# Mutants of a minibinder against a PIN domain-containing protein

The target is a PIN domain-containing protein from Actinomycetes.

Target sequence: MTGNRVYVLDSEGLSQWVRGERRMGAYLRHADEAGIPVVTTSMTLIEAYDPTRHLPKWHWALSKIRIEPVTEEIAKEATGLLKETGLHGHKYAIDAALAAVALRQPGPVTVFTSDEDDMRKLCADRVLLVKL

Starting binder: NKKVKKVAKLIKELKKLIKAEGLEGDPDKKKILELAEKYKNGDAEALKELKKTVMKFLNRFKSQKAYKKVLQIIVELEEIEKQ

Here is the predicted structure of the unmutated complex.
Amino acid sequence: MTGNRVYVLDSEGLSQWVRGERRMGAYLRHADEAGIPVVTTSMTLIEAYDPTRHLPKWHWALSKIRIEPVTEEIAKEATGLLKETGLHGHKYAIDAALAAVALRQPGPVTVFTSDEDDMRKLCADRVLLVKL
Amino acid sequence: NKKVKKVAKLIKELKKLIKAEGLEGDPDKKKILELAEKYKNGDAEALKELKKTVMKFLNRFKSQKAYKKVLQIIVELEEIEKQ
Repeated sequence: MTGNRVYVLDSEGLSQWVRGERRMGAYLRHADEAGIPVVTTSMTLIEAYDPTRHLPKWHWALSKIRIEPVTEEIAKEATGLLKETGLHGHKYAIDAALAAVALRQPGPVTVFTSDEDDMRKLCADRVLLVKL
Repeated sequence: NKKVKKVAKLIKELKKLIKAEGLEGDPDKKKILELAEKYKNGDAEALKELKKTVMKFLNRFKSQKAYKKVLQIIVELEEIEKQ
């Protein structure tokens, strides 16, 4: 049985992975064993970056994750989501870009997020949300 | 003692999810129950195989709500295993 499921990390999810949080580690070990890609966006990478962290640990953590660029096409999709929801890009740009990337994935998507409410507004019922 | 009770609770929940999903005829259900019984009876190594079997079974759940719950069960089994 071939699955095309994808896991998506928001900024808190990426931060927990970088910090080595035990439950996030379990999710990513499961993903690796099941062949499920773990994805985030280049904007989420920027948001989660902490200059006080050990650089080799940061690079190692990122090597396990697919970083999707926020292209012009994805940005336009994200602004469409913001228009549909009435959310202001000044505050929600990074979440909207993440939602746009999540909704583009080919199969069932699980988004690991610290803010279920905002992600549900942006993604509706098209993704499964796991609150961090 | 504590771990055995926690695993038993997780397997009870998993059985309900298997029934609701229509997967009771799947041979991995039988293997899951056998491994849970071995663990209950003191076979500490059965927990590792139990977790693996549930992980293999996960992708057969089509309901997204059930998938989430089984995924969480897997994570809890791993936490117990690693203690």

None of these binders has been made or assayed; all structures and binding effects are predictions.

## 1. R60K+E78D

Binder Arg60, in helix 3, has no lasting contact with the target. Glu78, in helix 4, rests against target Ala26 and forms a salt bridge with Arg29. With R60K+E78D, predicted binding comes out stronger than for the starting design, and this mutant becomes the incumbent.

Lys60 stays unengaged, while the shorter Asp78 keeps both partners. Binder Lys51, Ile74 and Lys82 gain contacts with target Glu33, His30 and Arg29, respectively. A shorter acid may let the helix settle closer, though neither mutation is isolated.

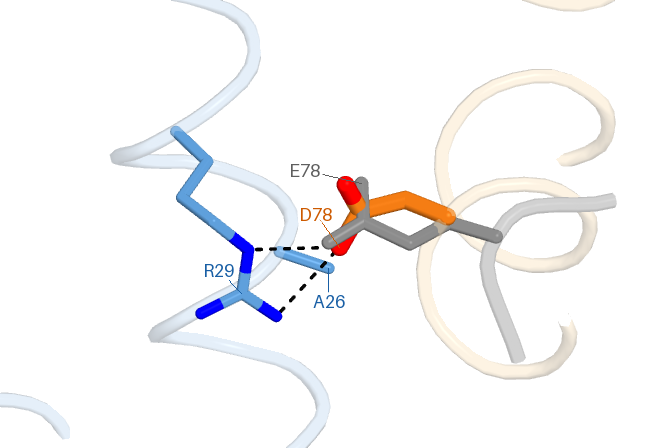
E78D, with the old side chain in gray, the new one in orange, and target Ala26 and Arg29 in blue. The close-ups each come from a single predicted structure, whose polar contacts are dashed; a bond that most other predictions lack is treated as absent in the text.

## 2. M55A+Y67A

Binder Met55, in helix 3, lies against target His30 and Glu33. Tyr67, in helix 4, touches target Arg5 and Leu128, hydrogen bonding to the arginine. As modelled, the M55A+Y67A variant may well bind less tightly than the incumbent, and it is set aside.

Both alanines only graze the target. Lost surface contact is a plausible cause, but this pair cannot show which position is responsible.

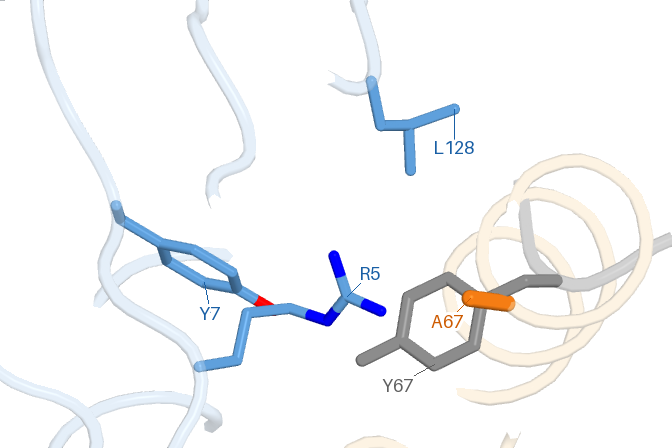
Y67A beside target Arg5, Tyr7 and Leu128.

## 3. M55A+I74S

Binder Met55 contacts target His30 and Glu33, and Ile74 meets the same histidine from helix 4. I'd call M55A+I74S a predicted winner for binding, and both mutations carry forward.

Ala55 and Ser74 make only light contact, and binder Leu58 now leans on target His30. Smaller side chains may ease crowding around that ring. Since M55A also appears in mutant 2, suspicion for that loss shifts to Y67A.

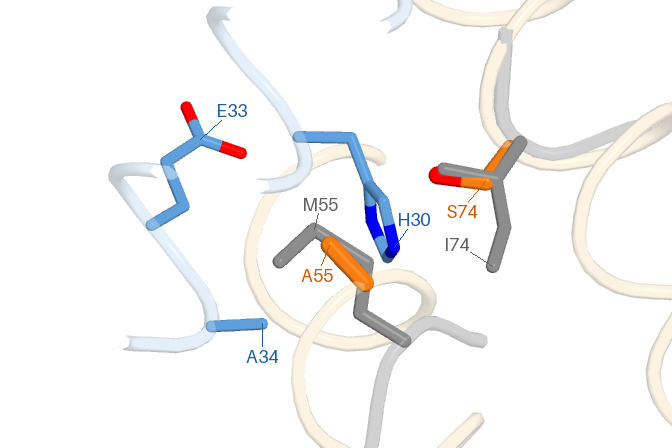
M55A+I74S beside target His30, Glu33 and Ala34.

## 4. L58S

Binder Leu58, in helix 3, presses against target His30. In mutant L58S, predicted binding is greatly enhanced, making it the new incumbent.

Ser58 hydrogen bonds to target His30. Binder Ala55 and Lys56 settle against target Glu33, and binder Leu71 reaches target Tyr7, although the Lys51 salt bridge and the Tyr67 hydrogen bond to target Arg5 are lost. The gain belongs to this single mutation, and could reflect either the new hydrogen bond or the removal of bulk.

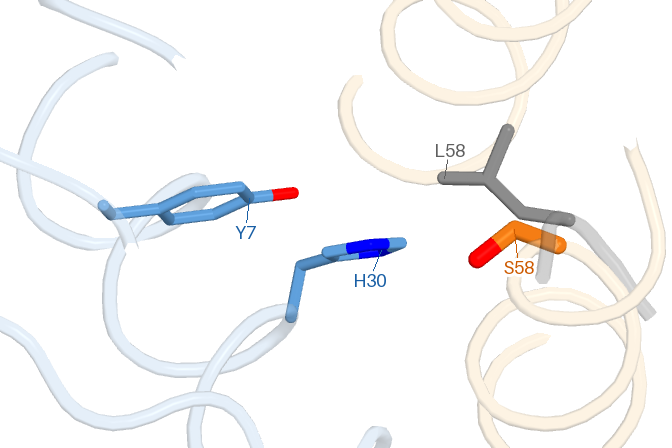
L58S beside target Tyr7 and His30.

## 5. S58A+Q72K

Binder Ser58 hydrogen bonds to target His30, and Gln72, in helix 4, to target Arg23 and Tyr27. With S58A+Q72K, computed binding comes out about equal to that of the incumbent, which stays.

Ala58 just brushes the histidine, and Lys72 finds no stable partner. The hydrogen bonds appear dispensable, which suggests that L58S helps mainly by making the side chain smaller.

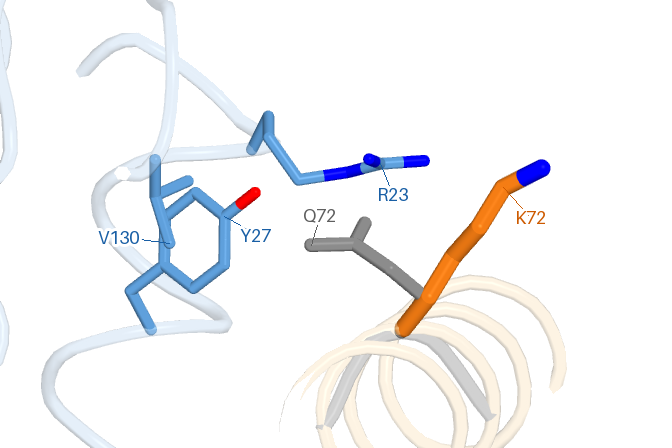
Q72K beside target Arg23, Tyr27 and Val130.

## 6. N59Q+Q64W

Binder Asn59, in helix 3, makes backbone-mediated hydrogen bonds with target Thr2 and Ala34. Gln64, in helix 4, touches target Leu128. By prediction, the N59Q+Q64W variant may well bind as tightly as the incumbent, and it is not adopted.

Gln59 keeps the Ala34 bond and trades Thr2 for target Arg5 and Ile36. Trp64 spreads over target Asp125 through Leu128, while binder Leu71 loses target Tyr7. The broader contact brings no net benefit, perhaps because gains at the edge are offset at the centre.

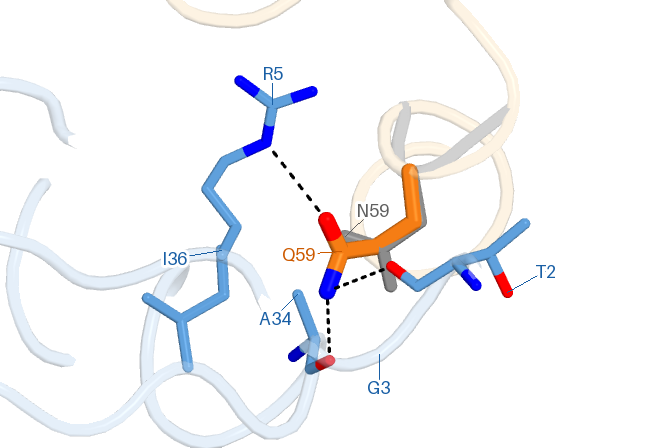
N59Q beside target Thr2, Arg5, Ala34 and Ile36.

## 7. E13K+K68R

Binder Glu13, in helix 1, has no regular target partner. Lys68, in helix 4, lies along target Leu128 and Val130 and hydrogen bonds to the Leu129 backbone. I'd call E13K+K68R neutral for predicted binding, so the incumbent stands.

Lys13 is also unengaged. Arg68 loses Val130 but keeps Leu128 and the backbone bond, so either long, basic side chain seems to suit this target strand.

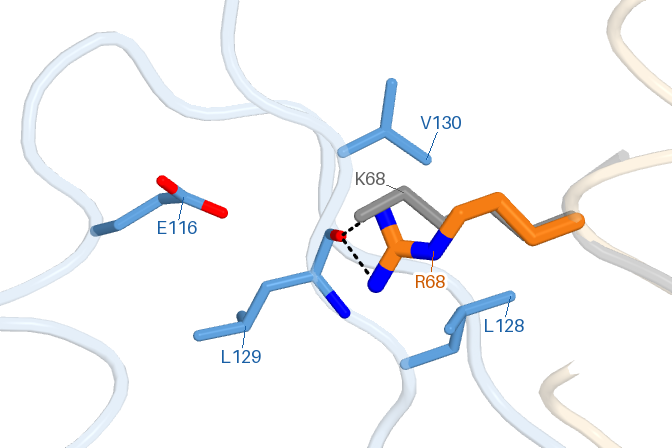
K68R beside target Glu116, Leu128, Leu129 and Val130.

## 8. Y67V+Q72P

Binder Tyr67 rests on target Arg5 and Leu128 and hydrogen bonds to Tyr7, while binder Gln72 bonds to target Arg23 and Tyr27. In mutant Y67V+Q72P, modelled binding is sharply diminished, and both mutations are dropped.

Val67 retains only Arg5, and Pro72 scarcely reaches Arg23. Valine lacks tyrosine's reach and hydroxyl, and proline, having no backbone amide hydrogen, may distort helix 4. Either or both could contribute.

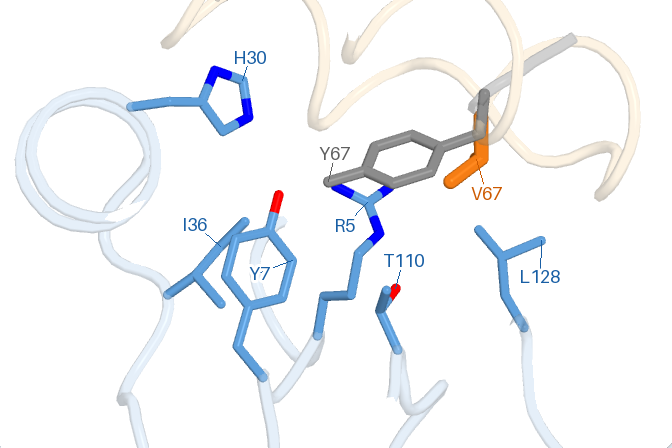
Y67V beside target Arg5, Tyr7 and Leu128.

## 9. K56N+Q72Y

Binder Lys56, in helix 3, forms a salt bridge with target Glu33, and Gln72 bonds to target Arg23 and Tyr27. With K56N+Q72Y, expected binding comes out about level with the incumbent, which is retained.

Asn56 hydrogen bonds to the same glutamate, plausibly standing in for the charge pair. Tyr72 only skims target Tyr27 and Val130, again suggesting that the glutamine's bonds are optional.

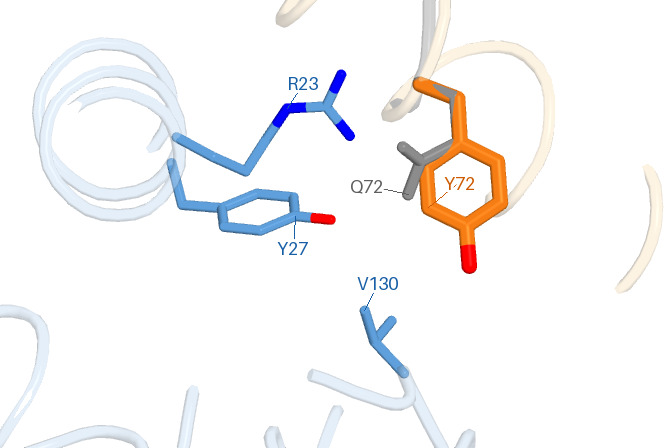
Q72Y beside target Arg23, Tyr27 and Val130.

## 10. K52H+L71Y

Binder Lys52, in helix 3, touches target Glu33. Leu71, in helix 4, nestles among target Tyr7, Tyr27, His30 and Phe112. As computed, the K52H+L71Y variant may well bind far less tightly than the incumbent, and it is discarded.

No reliable bound arrangement emerges, so there are no new contacts to read. Tyrosine may be too large for the aromatic pocket that leucine fills, though a contribution from K52H cannot be excluded.

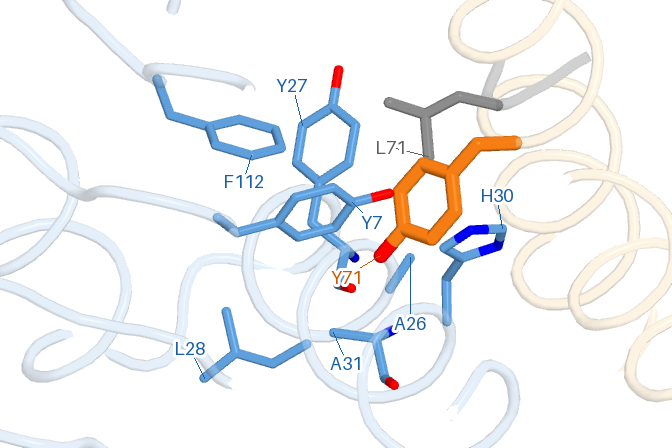
L71Y laid onto the incumbent's pose, beside target Tyr7, Tyr27, His30 and Phe112.

## 11. L71E+D78N

Binder Leu71 fills that aromatic pocket, while Asp78 touches target Ala26 and pairs with the charge of Arg29. I'd call L71E+D78N a predicted loser for binding, and the incumbent stays.

Glu71 hydrogen bonds to target Tyr7 but gives up leucine's packing. Asn78 stays against both neighbours without the salt bridge. Placing a charge among aromatic rings is probably costly, but the two effects are not separated here.

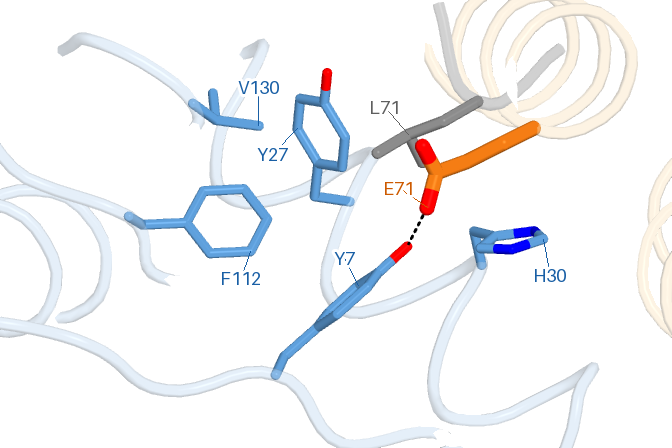
L71E beside target Tyr7, Tyr27, His30 and Phe112.

## 12. Q72F+K82N

Binder Gln72 bonds to target Arg23 and Tyr27. Lys82, near the end of helix 4, lies against the similarly charged target Arg29. In mutant Q72F+K82N, predicted binding is preserved, and the incumbent is unchanged.

Phe72 rests on target Tyr27 and Val130, while Asn82 makes faint contact with target Arg22 and Arg29. Binder Leu71 and Asp78 each lose some packing, which may cancel any benefit from the new ring or the reduced repulsion.

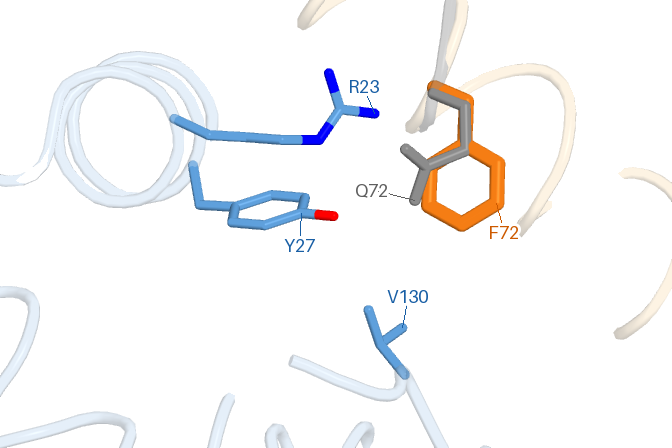
Q72F beside target Arg23, Tyr27 and Val130.

## 13. Y67A

Binder Tyr67 spans target Arg5 and Leu128 and hydrogen bonds to target Tyr7. With Y67A, modelled binding comes out weaker than for the incumbent, so tyrosine stays.

Ala67 hardly reaches Arg5. Binder Lys68 also loses target Val130, and binder Lys56 its packing against target Glu33. This single mutation shows that the tyrosine matters, probably both through its own contacts and by steadying others.

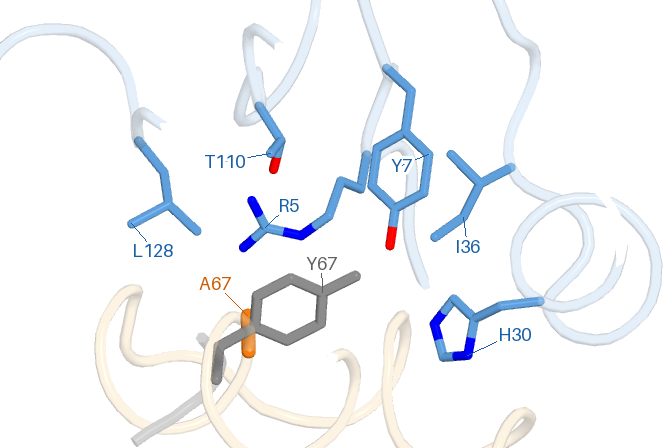
Y67A beside target Arg5, Tyr7, Ile36 and Leu128.

## 14. A55V+L71Q

Binder Ala55 sits against target His30 and Glu33, and Leu71 occupies the aromatic pocket. By prediction, the A55V+L71Q variant may well bind less tightly than the incumbent, and it is not kept.

Val55 adds target Ala34. Gln71 hydrogen bonds to target Tyr7 and keeps Tyr27 and His30, but loses Phe112. Even an uncharged polar group seems a poor substitute for leucine, although the bulkier valine may also disturb helix 3.

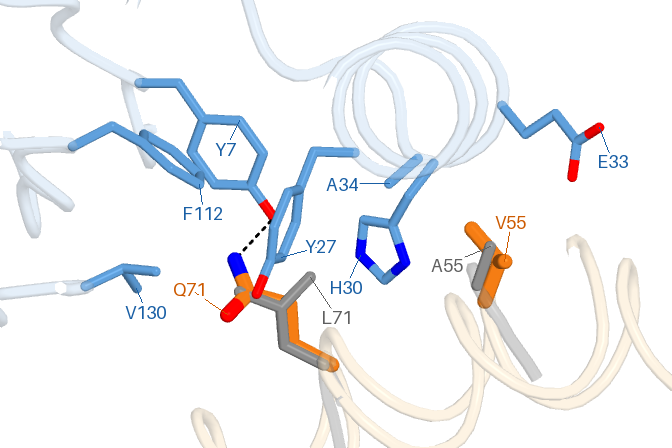
A55V+L71Q beside target Tyr7, Tyr27, His30, Glu33, Ala34 and Phe112.

## 15. Y67A+V75Y

Binder Tyr67 contacts target Arg5, Tyr7 and Leu128. Val75, in helix 4, tucks against target Arg23, Ala26 and Tyr27. I'd call Y67A+V75Y a heavy loser for predicted binding, and the incumbent holds.

Ala67 again loses nearly all contact, while Tyr75 keeps valine's partners. The drop exceeds that for Y67A alone, hinting that the large ring wedges the binder away from the target helix. The contacts at position 75 do not themselves explain it.

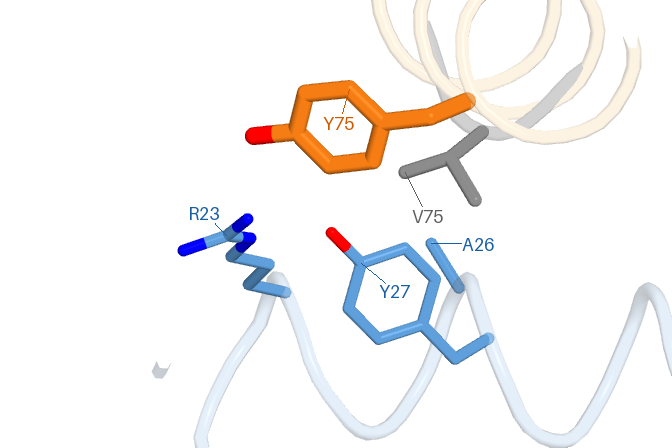
V75Y beside target Arg23, Ala26 and Tyr27.

## 16. Q72W+D78V

Binder Gln72 bonds to target Arg23 and Tyr27, while Asp78 meets target Ala26 and forms a salt bridge with Arg29. In mutant Q72W+D78V, computed binding is preserved, and neither mutation is adopted.

Trp72 only grazes Arg23, and Val78 keeps both neighbours without the charge pair. That bridge appears replaceable, perhaps helped by a new one between binder Glu76 and target Arg23. This also points to L71E as the likelier liability in mutant 11.

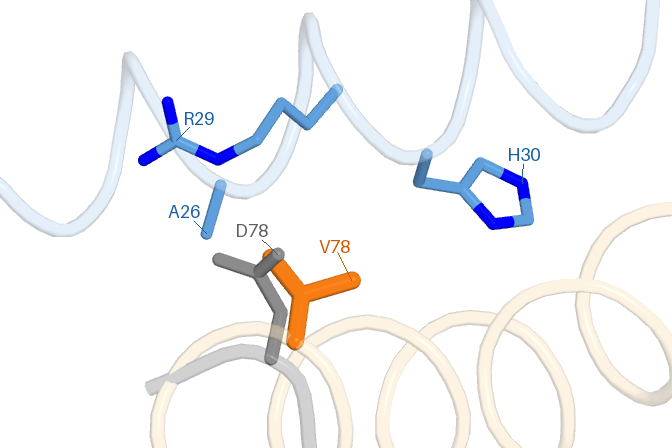
D78V beside target Ala26, Arg29 and His30.

## The final design

The overall best is mutant 4, carrying M55A+L58S+R60K+I74S+E78D relative to the start. It is predicted to bind far better than the starting design, and its interface is modelled with confidence.

Final binder: NKKVKKVAKLIKELKKLIKAEGLEGDPDKKKILELAEKYKNGDAEALKELKKTVAKFSNKFKSQKAYKKVLQISVELDEIEKQ

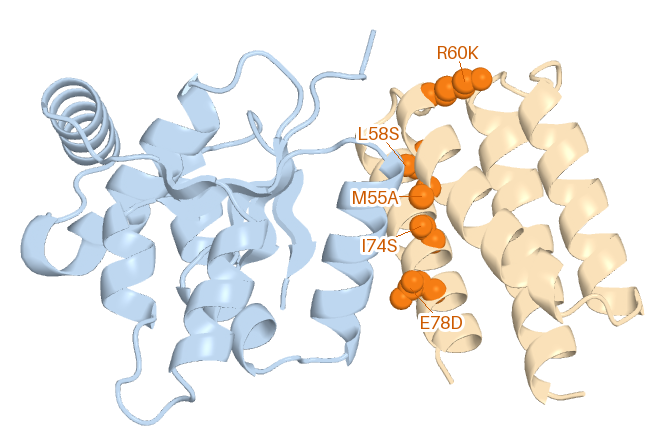
The final complex, with the target in pale blue, the binder in pale orange and side chains that differ from the start as orange spheres.

## What this target wants from a binder

The predictions favor a well-fitted hydrophobic centre on binder helix 4. Leu71 fills the pocket of target Tyr7, Tyr27, His30 and Phe112. Tyr67 offers a ring and a hydroxyl to target Arg5, Leu128 and Tyr7, and compact Val75 fits against the target helix. Around target His30 they favor small binder residues, most clearly at 58, where serine or alanine serves, and jointly at 55 and 74.

The rim is more forgiving. In the paired mutations tried, binder position 68 accepts lysine or arginine, 56 lysine or asparagine, and 78 aspartate or valine, while 72 takes polar, basic or aromatic residues. Added bulk at the rim brings no predicted gain.

The predictions argue against shrinking Tyr67, returning leucine to 58, or putting a polar or charged residue at 71. Tyrosine at 71 or 75 and proline at 72 also look best avoided, although each appears only alongside another mutation.